Client: What stands out at this site on the target, a DUF695 domain-containing protein from Bacteroidota?

Consultant: A leucine on one of its strands, which the binder approaches with two leucines and a tyrosine. All structures and outcomes here come from computation, with nothing measured.

Client: Here is the target: MRIIYILLCLLMLLSCNNKKMEASQKKTVTLNVGSTVQNINDAEHTLLEFEIENKTCFALINQQFRGYKYKKDFPISLWITVETRNKNPNGHPIESEALLFNKIEDSLIQILAASTPFCFIGRTTRDDYREIMIYGADKKQLSEIMNRFVQKNTFGRNITFQIDNDVNWENVGGFY

And the starting minibinder: MARLNLLSLGLAPYYVDLREGESVEVIARVDGRTFEVTVELRPPRSRVPGPRHQYSVTVRELPR

Here is the predicted structure of the unmutated complex.
């Protein structure tokens, strides 16, 4: 109950007029969940909320690559698309669908980490698919890894990918 | 004011309402490890077509 007393006992509440004053106040929620939180540990991310064609989309972007000095060491864009099948009535993936995506992403990241240097830029959420955005060093190696990953796909979701030369990281510039 | 479903971060389905500069701390447990996820609604970036909202997301592992 410390949270409620922090909200009620702050003298600043009274000095901000009679409107609800919730700026700068913290809320604490405990959720026992399986998540990909380990993949974003120790790095600041930005969650961007977009509206595209009247649909809400998200991009979770790793901020360590803002102004990244070594982009030219990772000139190959790898953009993975994962089918989303089961959605809530409001258009967002249901929990089980989001957990499945977390497993797919974890599997992909483990295979890449064991095989090749790469930069994990982040992920998107759209109405009927999600994306994983990666930069790597070697186009042929990434293609071989991804062809095998897609061929061995047992997750029950369609997974596709596109690999491009993008030495200046133009495909992700709008996220930074 | 923004309404965010924490499932968008790969957490459980849980809605939070945030005003600009307001944050929420979420405790996530994964494989016996505990993480604090802090989500703050940031000021809008600038004009031009762009994100409707942006949130700072910081993760810190807590001692076991």
């Amino acid at each position: 109950m410390r949270i409620i007393y922090i909200l009620l006992c702050l003298l600043m509440l009274l000095s901000c007029n009679n409107k609800k004053m919730e700026a700068s106040q913290k809320k604490t929620v405990t959720l026992n969940v399986g998540s990909t939180v380990q993949n974003i540990n120790d790095a600041e991310h930005t969650l961007l909320e977009f509206e595209i064609e009247n649909k809400t989309c998200f991009a979770l972007i790793n901020q360590q690559f803002r102004g990244y000095k070594y982009k030219k060491d990772f000139p190959i864009s790898l953009w993975i698309t994962v089918e989303t099948r089961n959605k809530n009535p409001n258009g967002h993936p249901i929990e089980s669908e989001a957990l499945l995506f977390n497993k797919i992403e974890d599997s992909l990241i483990q295979i890449l980490a064991a095989s090749t240097p790469f930069c994990f830029i982040g992920r998107t959420t759209r109405d009927d698919y999600r994306e994983i955005m990666i930069y790597g060093a070697d186009k042929k190696q990434l293609s071989e890894i991804m062809n095998r990953f897609v061929q061995k796909n047992t997750f029950g979701r369609n997974i596709t990918f596109q690999i491009d030369n993008d030495v200046n990281w133009e495909n992700v510039g709008g996220f930074y | 004011m923004a309404r965010l479903n924490l499932l968008s971060l790969g957490l459980a389905p849980y809605y939070v309402d945030l005003r600009e500069g307001e944050s929420v701390e979420v405790i996530a447990r994964v494989d016996g490890r505990t993480f604090e996820v802090t989500v703050e609604l940031r000021p809008p970036r600038s004009r031009v077509p762009g994100p409707r909202h942006q949130y700072s997301v910081t993760v810190r592992e807590l001692p076991r």

In the first round, binder Y55 pairs backbones with that leucine, target L47, packs against it and hydrogen-bonds to target E49. Will Y55→N let the binder engage more strongly?

Consultant: No, far less strongly, by prediction, and no reliable pose emerges. Asparagine can hydrogen-bond, but probably lacks the bulk to cover the leucine and the length to reach the glutamate.

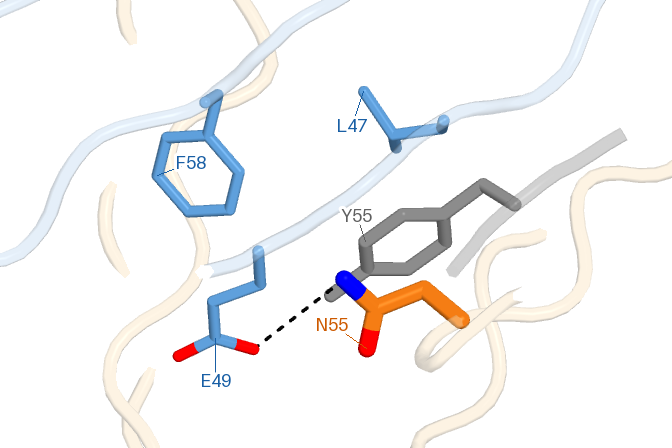
Y55→N near target L47, E49 and F58, with the old side chain gray, the new one orange and target residues blue. Here and below, any dashes link polar atoms that lie close in one sampled model; the discussion ignores those that don't recur across predictions.

Client: Binder E61 only grazes target N41. Is E61→A harmful or helpful?

Consultant: Neither, the predictions suggest. A61 hydrogen-bonds to target N41 through its backbone, so the glutamate side chain seems dispensable. The baseline, our best design so far, stays.

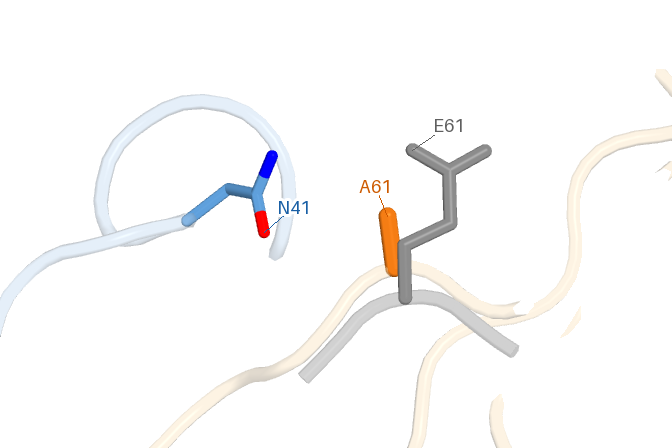
E61→A beside target N41.

Client: Binder R29 brushes target L31, N32 and V33, while binder R45 sits near a like charge, target R66. Are R29→H and R45→I together a gain or a loss?

Consultant: A predicted wash. H29 remains peripheral, I45 finds no lasting contact, and binder V59 loses its packing on target V37. Any relief from charge repulsion brings no net benefit.

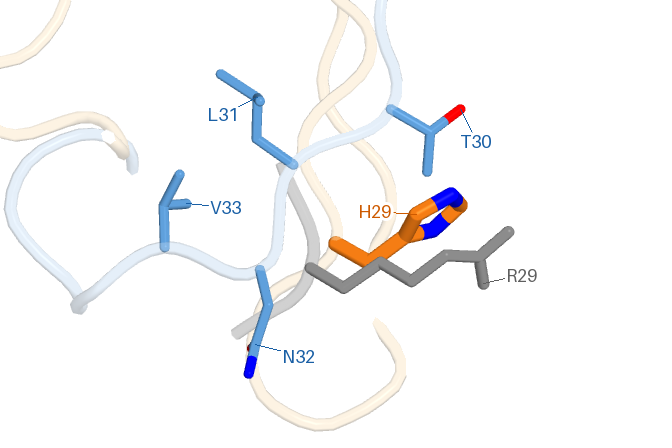
R29→H beside target T30, L31, N32 and V33.

Client: Binder G10, in a loop, lightly touches target S35 and N102. Would you expect G10→S to help?

Consultant: No, it should hinder engagement severely. Serine hydrogen-bonds to target N102 and R130, but the pose shifts, pulling binder L4 off target L47 and binder F35 off target Q38. The loop may need glycine's small size or backbone freedom.

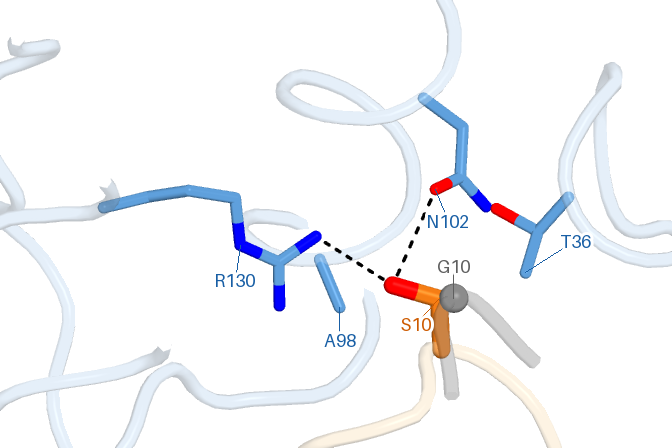
G10→S among target T36, A98, N102 and R130.

Client: Binder Y15 and R19 have no stable contact with the target. Is the effect of Y15→F with R19→H on affinity positive, negative or null?

Consultant: Strongly negative, as computed, with no dependable pose. The contacts don't explain it, and neither substitution can be blamed alone.

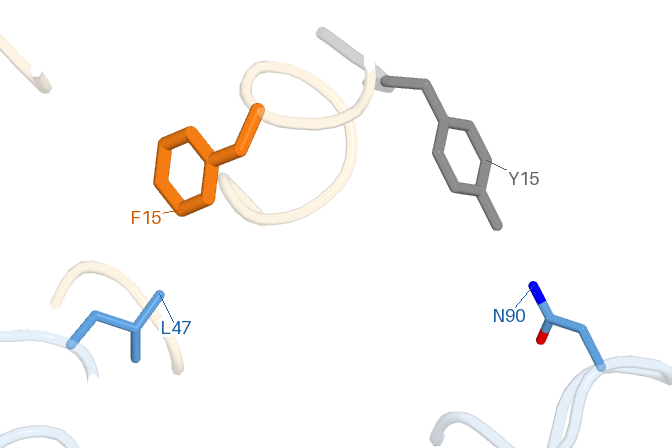
Y15→F overlaid on the earlier design's pose, with target L47 and N90.

Client: Binder L9 rests against target L47 and L60. Will L9→M strengthen engagement?

Consultant: No, it is predicted to be about as strong, so leucine stays. Methionine keeps both partners and reaches target F58, R123, T124 and T125. Either hydrophobic side chain seems to serve, and touching more residues need not improve the fit.

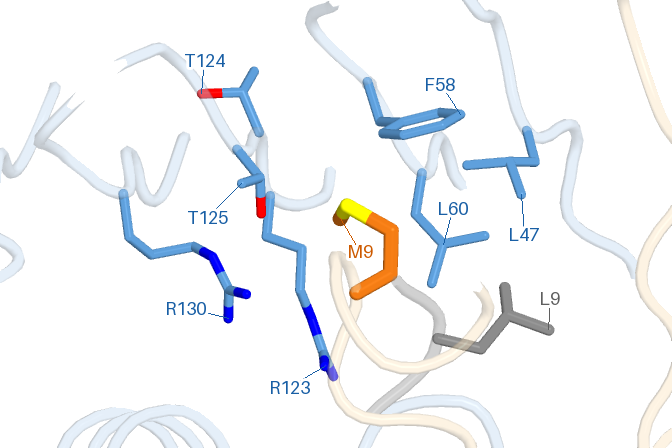
L9→M among target L47, F58, L60, R123, T124 and T125.

Client: Binder E22 forms a salt bridge with target K27. Is E22→L harmful or helpful?

Consultant: Harmful, according to the predictions. Leucine lies against the target's own E22 instead, and binder V59 loses contact with target V37. Trading a charge pair for a greasy group in polar surroundings probably accounts for the cost.

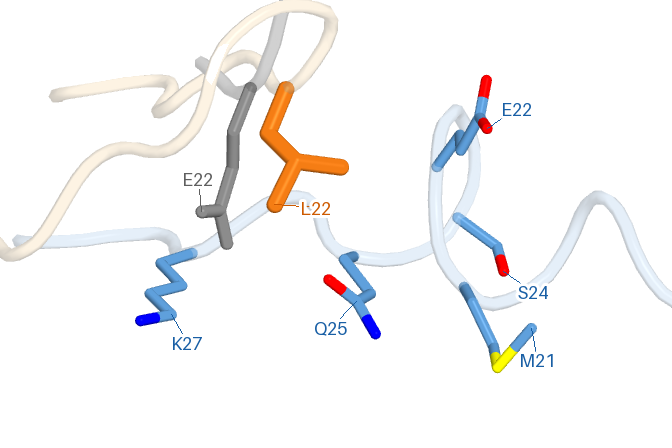
Binder E22→L near target M21, E22, S24, Q25 and K27.

Client: Binder S8 lies against target F58. Binder E25 packs and forms a salt bridge with target K26, and pairs backbones with target K27 and V29. Are S8→E and E25→T together a gain or a loss?

Consultant: A predicted gain, and the pair becomes the baseline. E8 still meets target F58. T25 keeps the packing on target K26 and the backbone bond to target K27 but drops the other links, while binder L11 settles onto target L31. Threonine suits strands, which might help, but the credit cannot be divided.

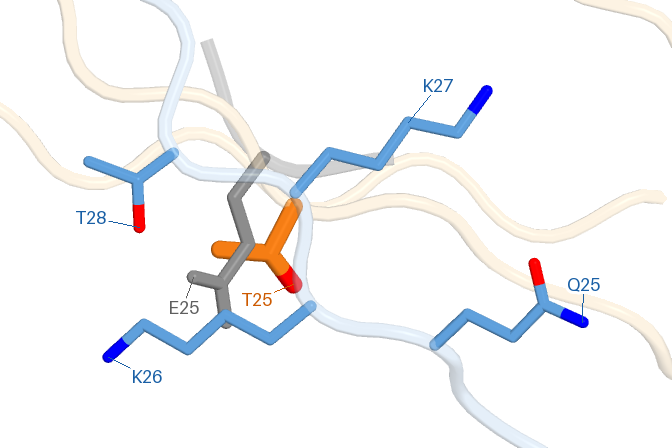
E25→T beside target Q25, K26, K27 and T28.

Client: Binder E8 now rests on target F58, and binder V24 on target K27. Would you expect E8→W with V24→Q to help?

Consultant: No, it should hinder engagement greatly. Tryptophan spreads over target F58, H92, P93 and T125, and glutamine hydrogen-bonds to target K27. The ring may crowd its loop, or the strand may miss its valine; the added contacts alone don't explain the loss.

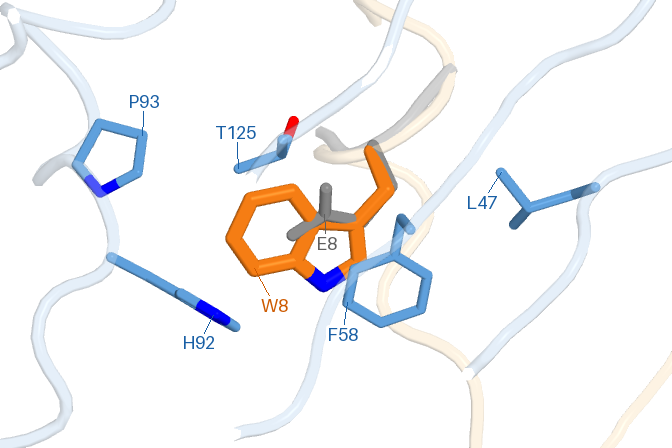
E8→W among target L47, F58, H92, P93 and T125.

Client: Binder L11 packs against target L31, V33 and V37, while binder E36 skims target K26. What effect do L11→N and E36→Y have on affinity?

Consultant: Null, in the predictions. N11 keeps target L31 and V33 but not V37, Y36 has no persistent partner, and binder I27 loses its backbone bond to target L31. Position 11 seems tolerant, unless the substitutions offset each other.

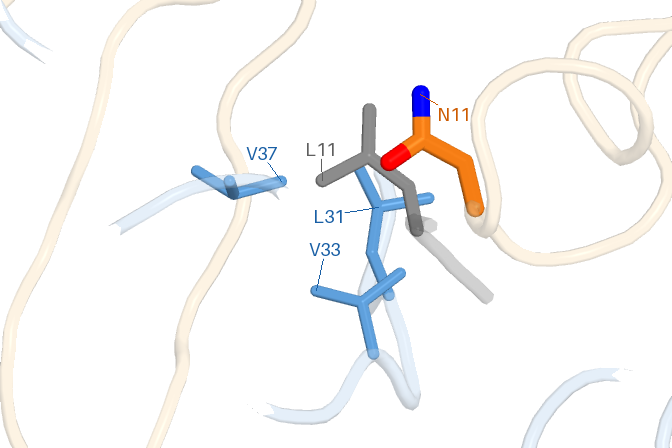
L11→N beside target L31, V33 and V37.

Client: In this baseline, binder G10 lightly touches target V33, G34, T36, N102 and R123. Will G10→Y strengthen engagement?

Consultant: No, the predicted engagement is far weaker, and the binder has no credible placement. With both serine and tyrosine costly, I infer that this spot has little room for a side chain, or needs a bend that glycine permits.

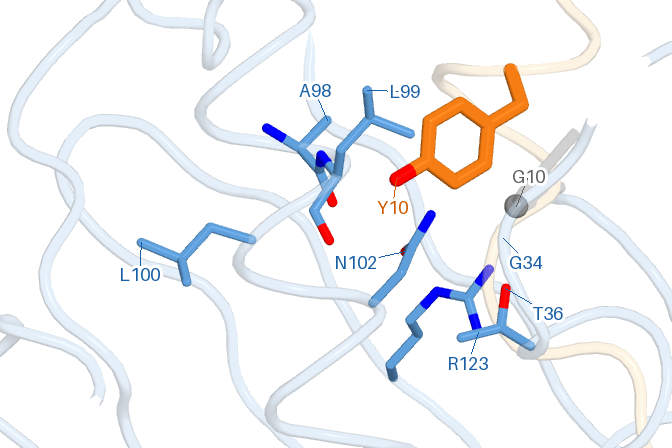
G10→Y overlaid on the earlier design's pose, with target G34, T36, A98, L99, N102 and R123.

Client: Binder A28 sits against target V33, and binder D31 just reaches target Q38. Is A28→I with D31→N harmful or helpful?

Consultant: Neither, as modelled, so neither is kept. I28 packs on target L31 and V37 instead, and N31 grazes target V33. Binder L9 gains target L60, but hydrogen bonds from binder I27 to target L31 and binder R33 to target Q38 disappear. The changes may simply cancel.

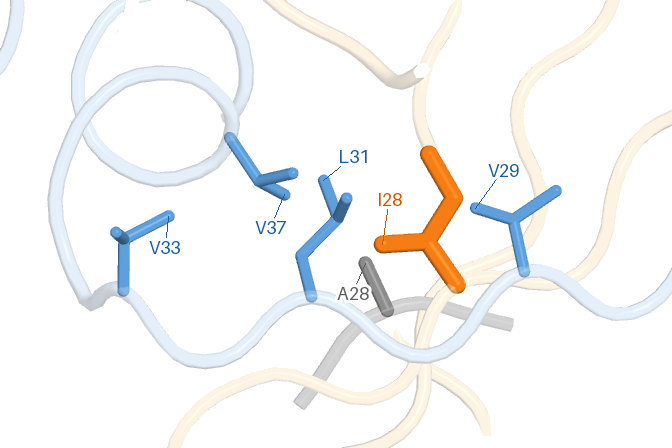
A28→I among target V29, L31, V33 and V37.

Client: Starting again from binder A28 against target V33, is A28→V alone a gain or a loss?

Consultant: A predicted gain, and it joins the baseline. Valine stays on target V33. Binder A12 gains packing on target L31, and the backbone of binder G10 bonds to target N102, though some contacts elsewhere go. A little more hydrophobic bulk probably fits well. Isoleucine may have been too large, but its accompanying substitution clouds the comparison.

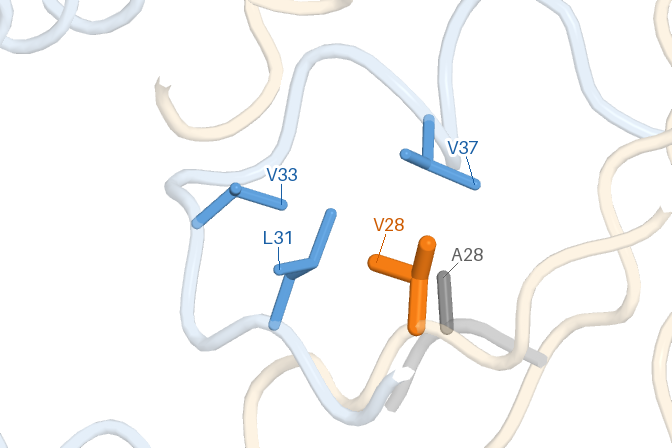
A28→V beside target L31, V33 and V37.

Client: Binder E22 now only brushes target A23 and Q25, and binder R60 does likewise with target N41 and D42. Would you expect E22→M with R60→P to help?

Consultant: No, it should hinder engagement badly, and no trustworthy pose appears. Proline lacks a backbone NH and could distort the strand that pairs with the target. But a hydrophobic residue at binder position 22 was unfavorable before, so either may contribute.

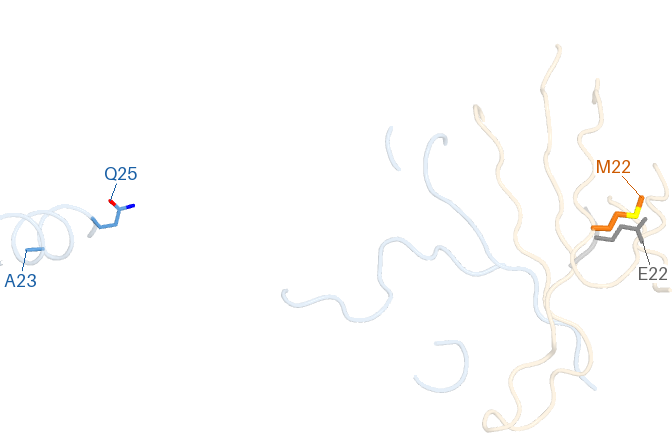
E22→M near target A23 and Q25.

Client: Binder V26 packs against target V29. Is the effect of V26→L on affinity positive, negative or null?

Consultant: Negative, by prediction. Leucine meets the same target residue, so the contacts offer little explanation. Valine branches next to the backbone, which may support this strand better.

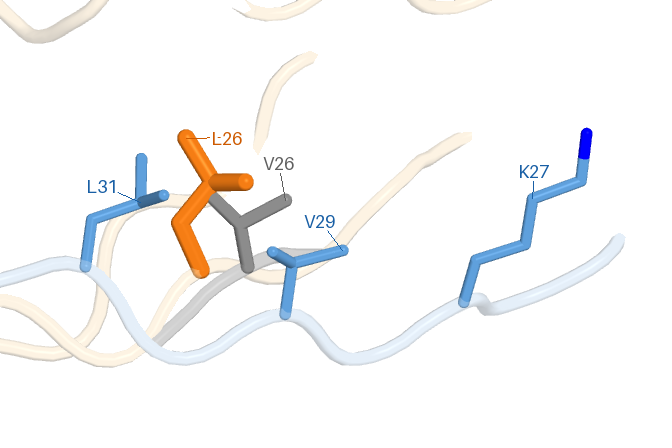
V26→L beside target K27, V29 and L31.

Client: Binder V37 scarcely touches the target's V37. Will V37→I in the binder strengthen engagement?

Consultant: No, it is expected to weaken it. Isoleucine has no lasting target contact, and binder G10 loses its backbone bond to target N102. The extra methyl group may disturb the binder's own packing.

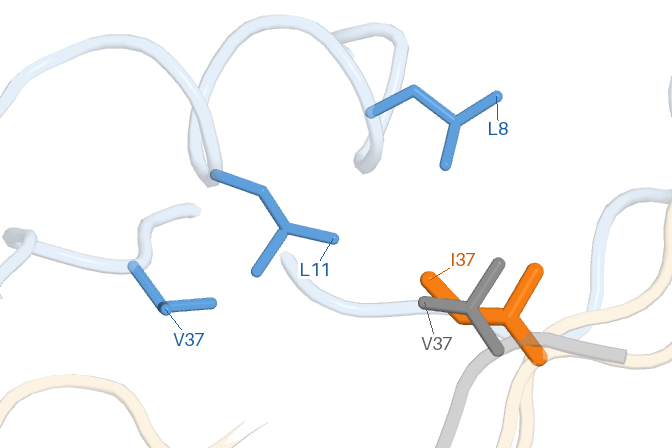
Binder V37→I with target L8, L11 and V37.

Client: Binder P51, in a loop, lies against target L48 and F50. Is P51→V harmful or helpful?

Consultant: Helpful, the predictions indicate, and it is kept. Valine retains target F50, while binder S46 takes up target L48 and binder V48 packs on target F50 and F175. Binder R45 also leaves the vicinity of target R66. Removing proline's constraint probably lets the loop settle over this hydrophobic patch.

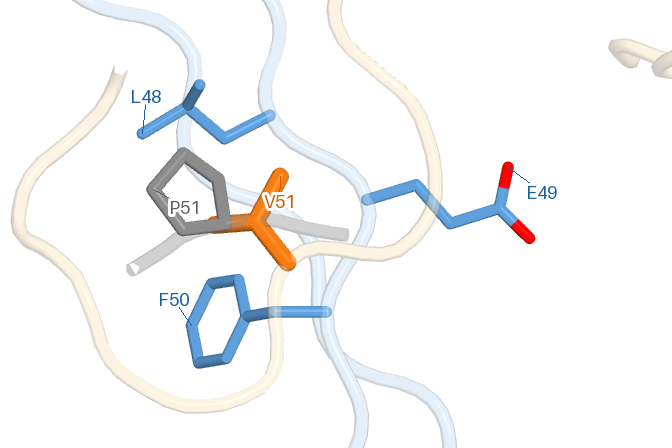
P51→V beside target L48, E49 and F50.

Client: Which design comes out best overall?

Consultant: The one carrying S8→E, E25→T, A28→V and P51→V. It is predicted to engage far better than the start, with a confidently modelled interface.

Its sequence is: MARLNLLELGLAPYYVDLREGESVTVIVRVDGRTFEVTVELRPPRSRVPGVRHQYSVTVRELPR

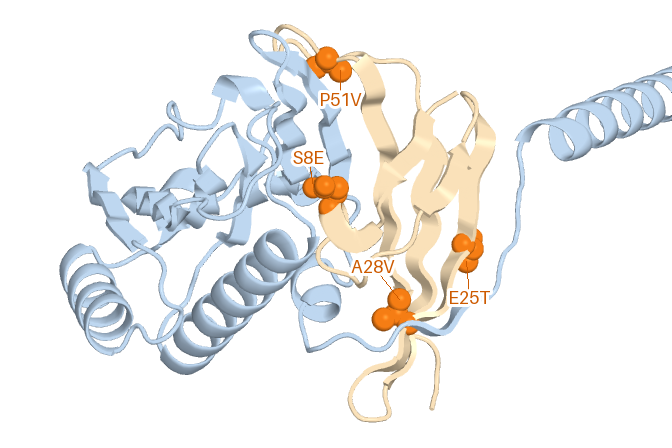
The whole final complex, with the target pale blue, the binder pale orange and side chains that differ from the start as orange spheres.

Client: So what does this target want from a binder?

Consultant: The predictions favor backbone pairing in two places, reinforced by hydrophobic packing. Binder R52, H53, Y55 and V57 run along target E49, L47 and H45, with tyrosine at 55 covering the leucine and bonding to the glutamate. Binder S23 and I27 pair with the target stretch from A23 to V29, and nearby binder positions 26 and 28 do best with compact valines.

They also favor glycine at binder position 10, leucine or methionine at 9 against target L47, and valine over proline at 51 against target F50. Binder F35 and V59 cover target V37 and N41 in the final model, though neither was varied. Glutamate is preferred at binder position 22, while E8 and T25 are supported only as a pair.

They argue against side chains at binder position 10, asparagine at 55, hydrophobic replacements at 22, and extra bulk at 26 or 37. Tryptophan at 8, proline at 60 and changes at 15, 19 or 24 also warrant caution, although each was tried only alongside another substitution.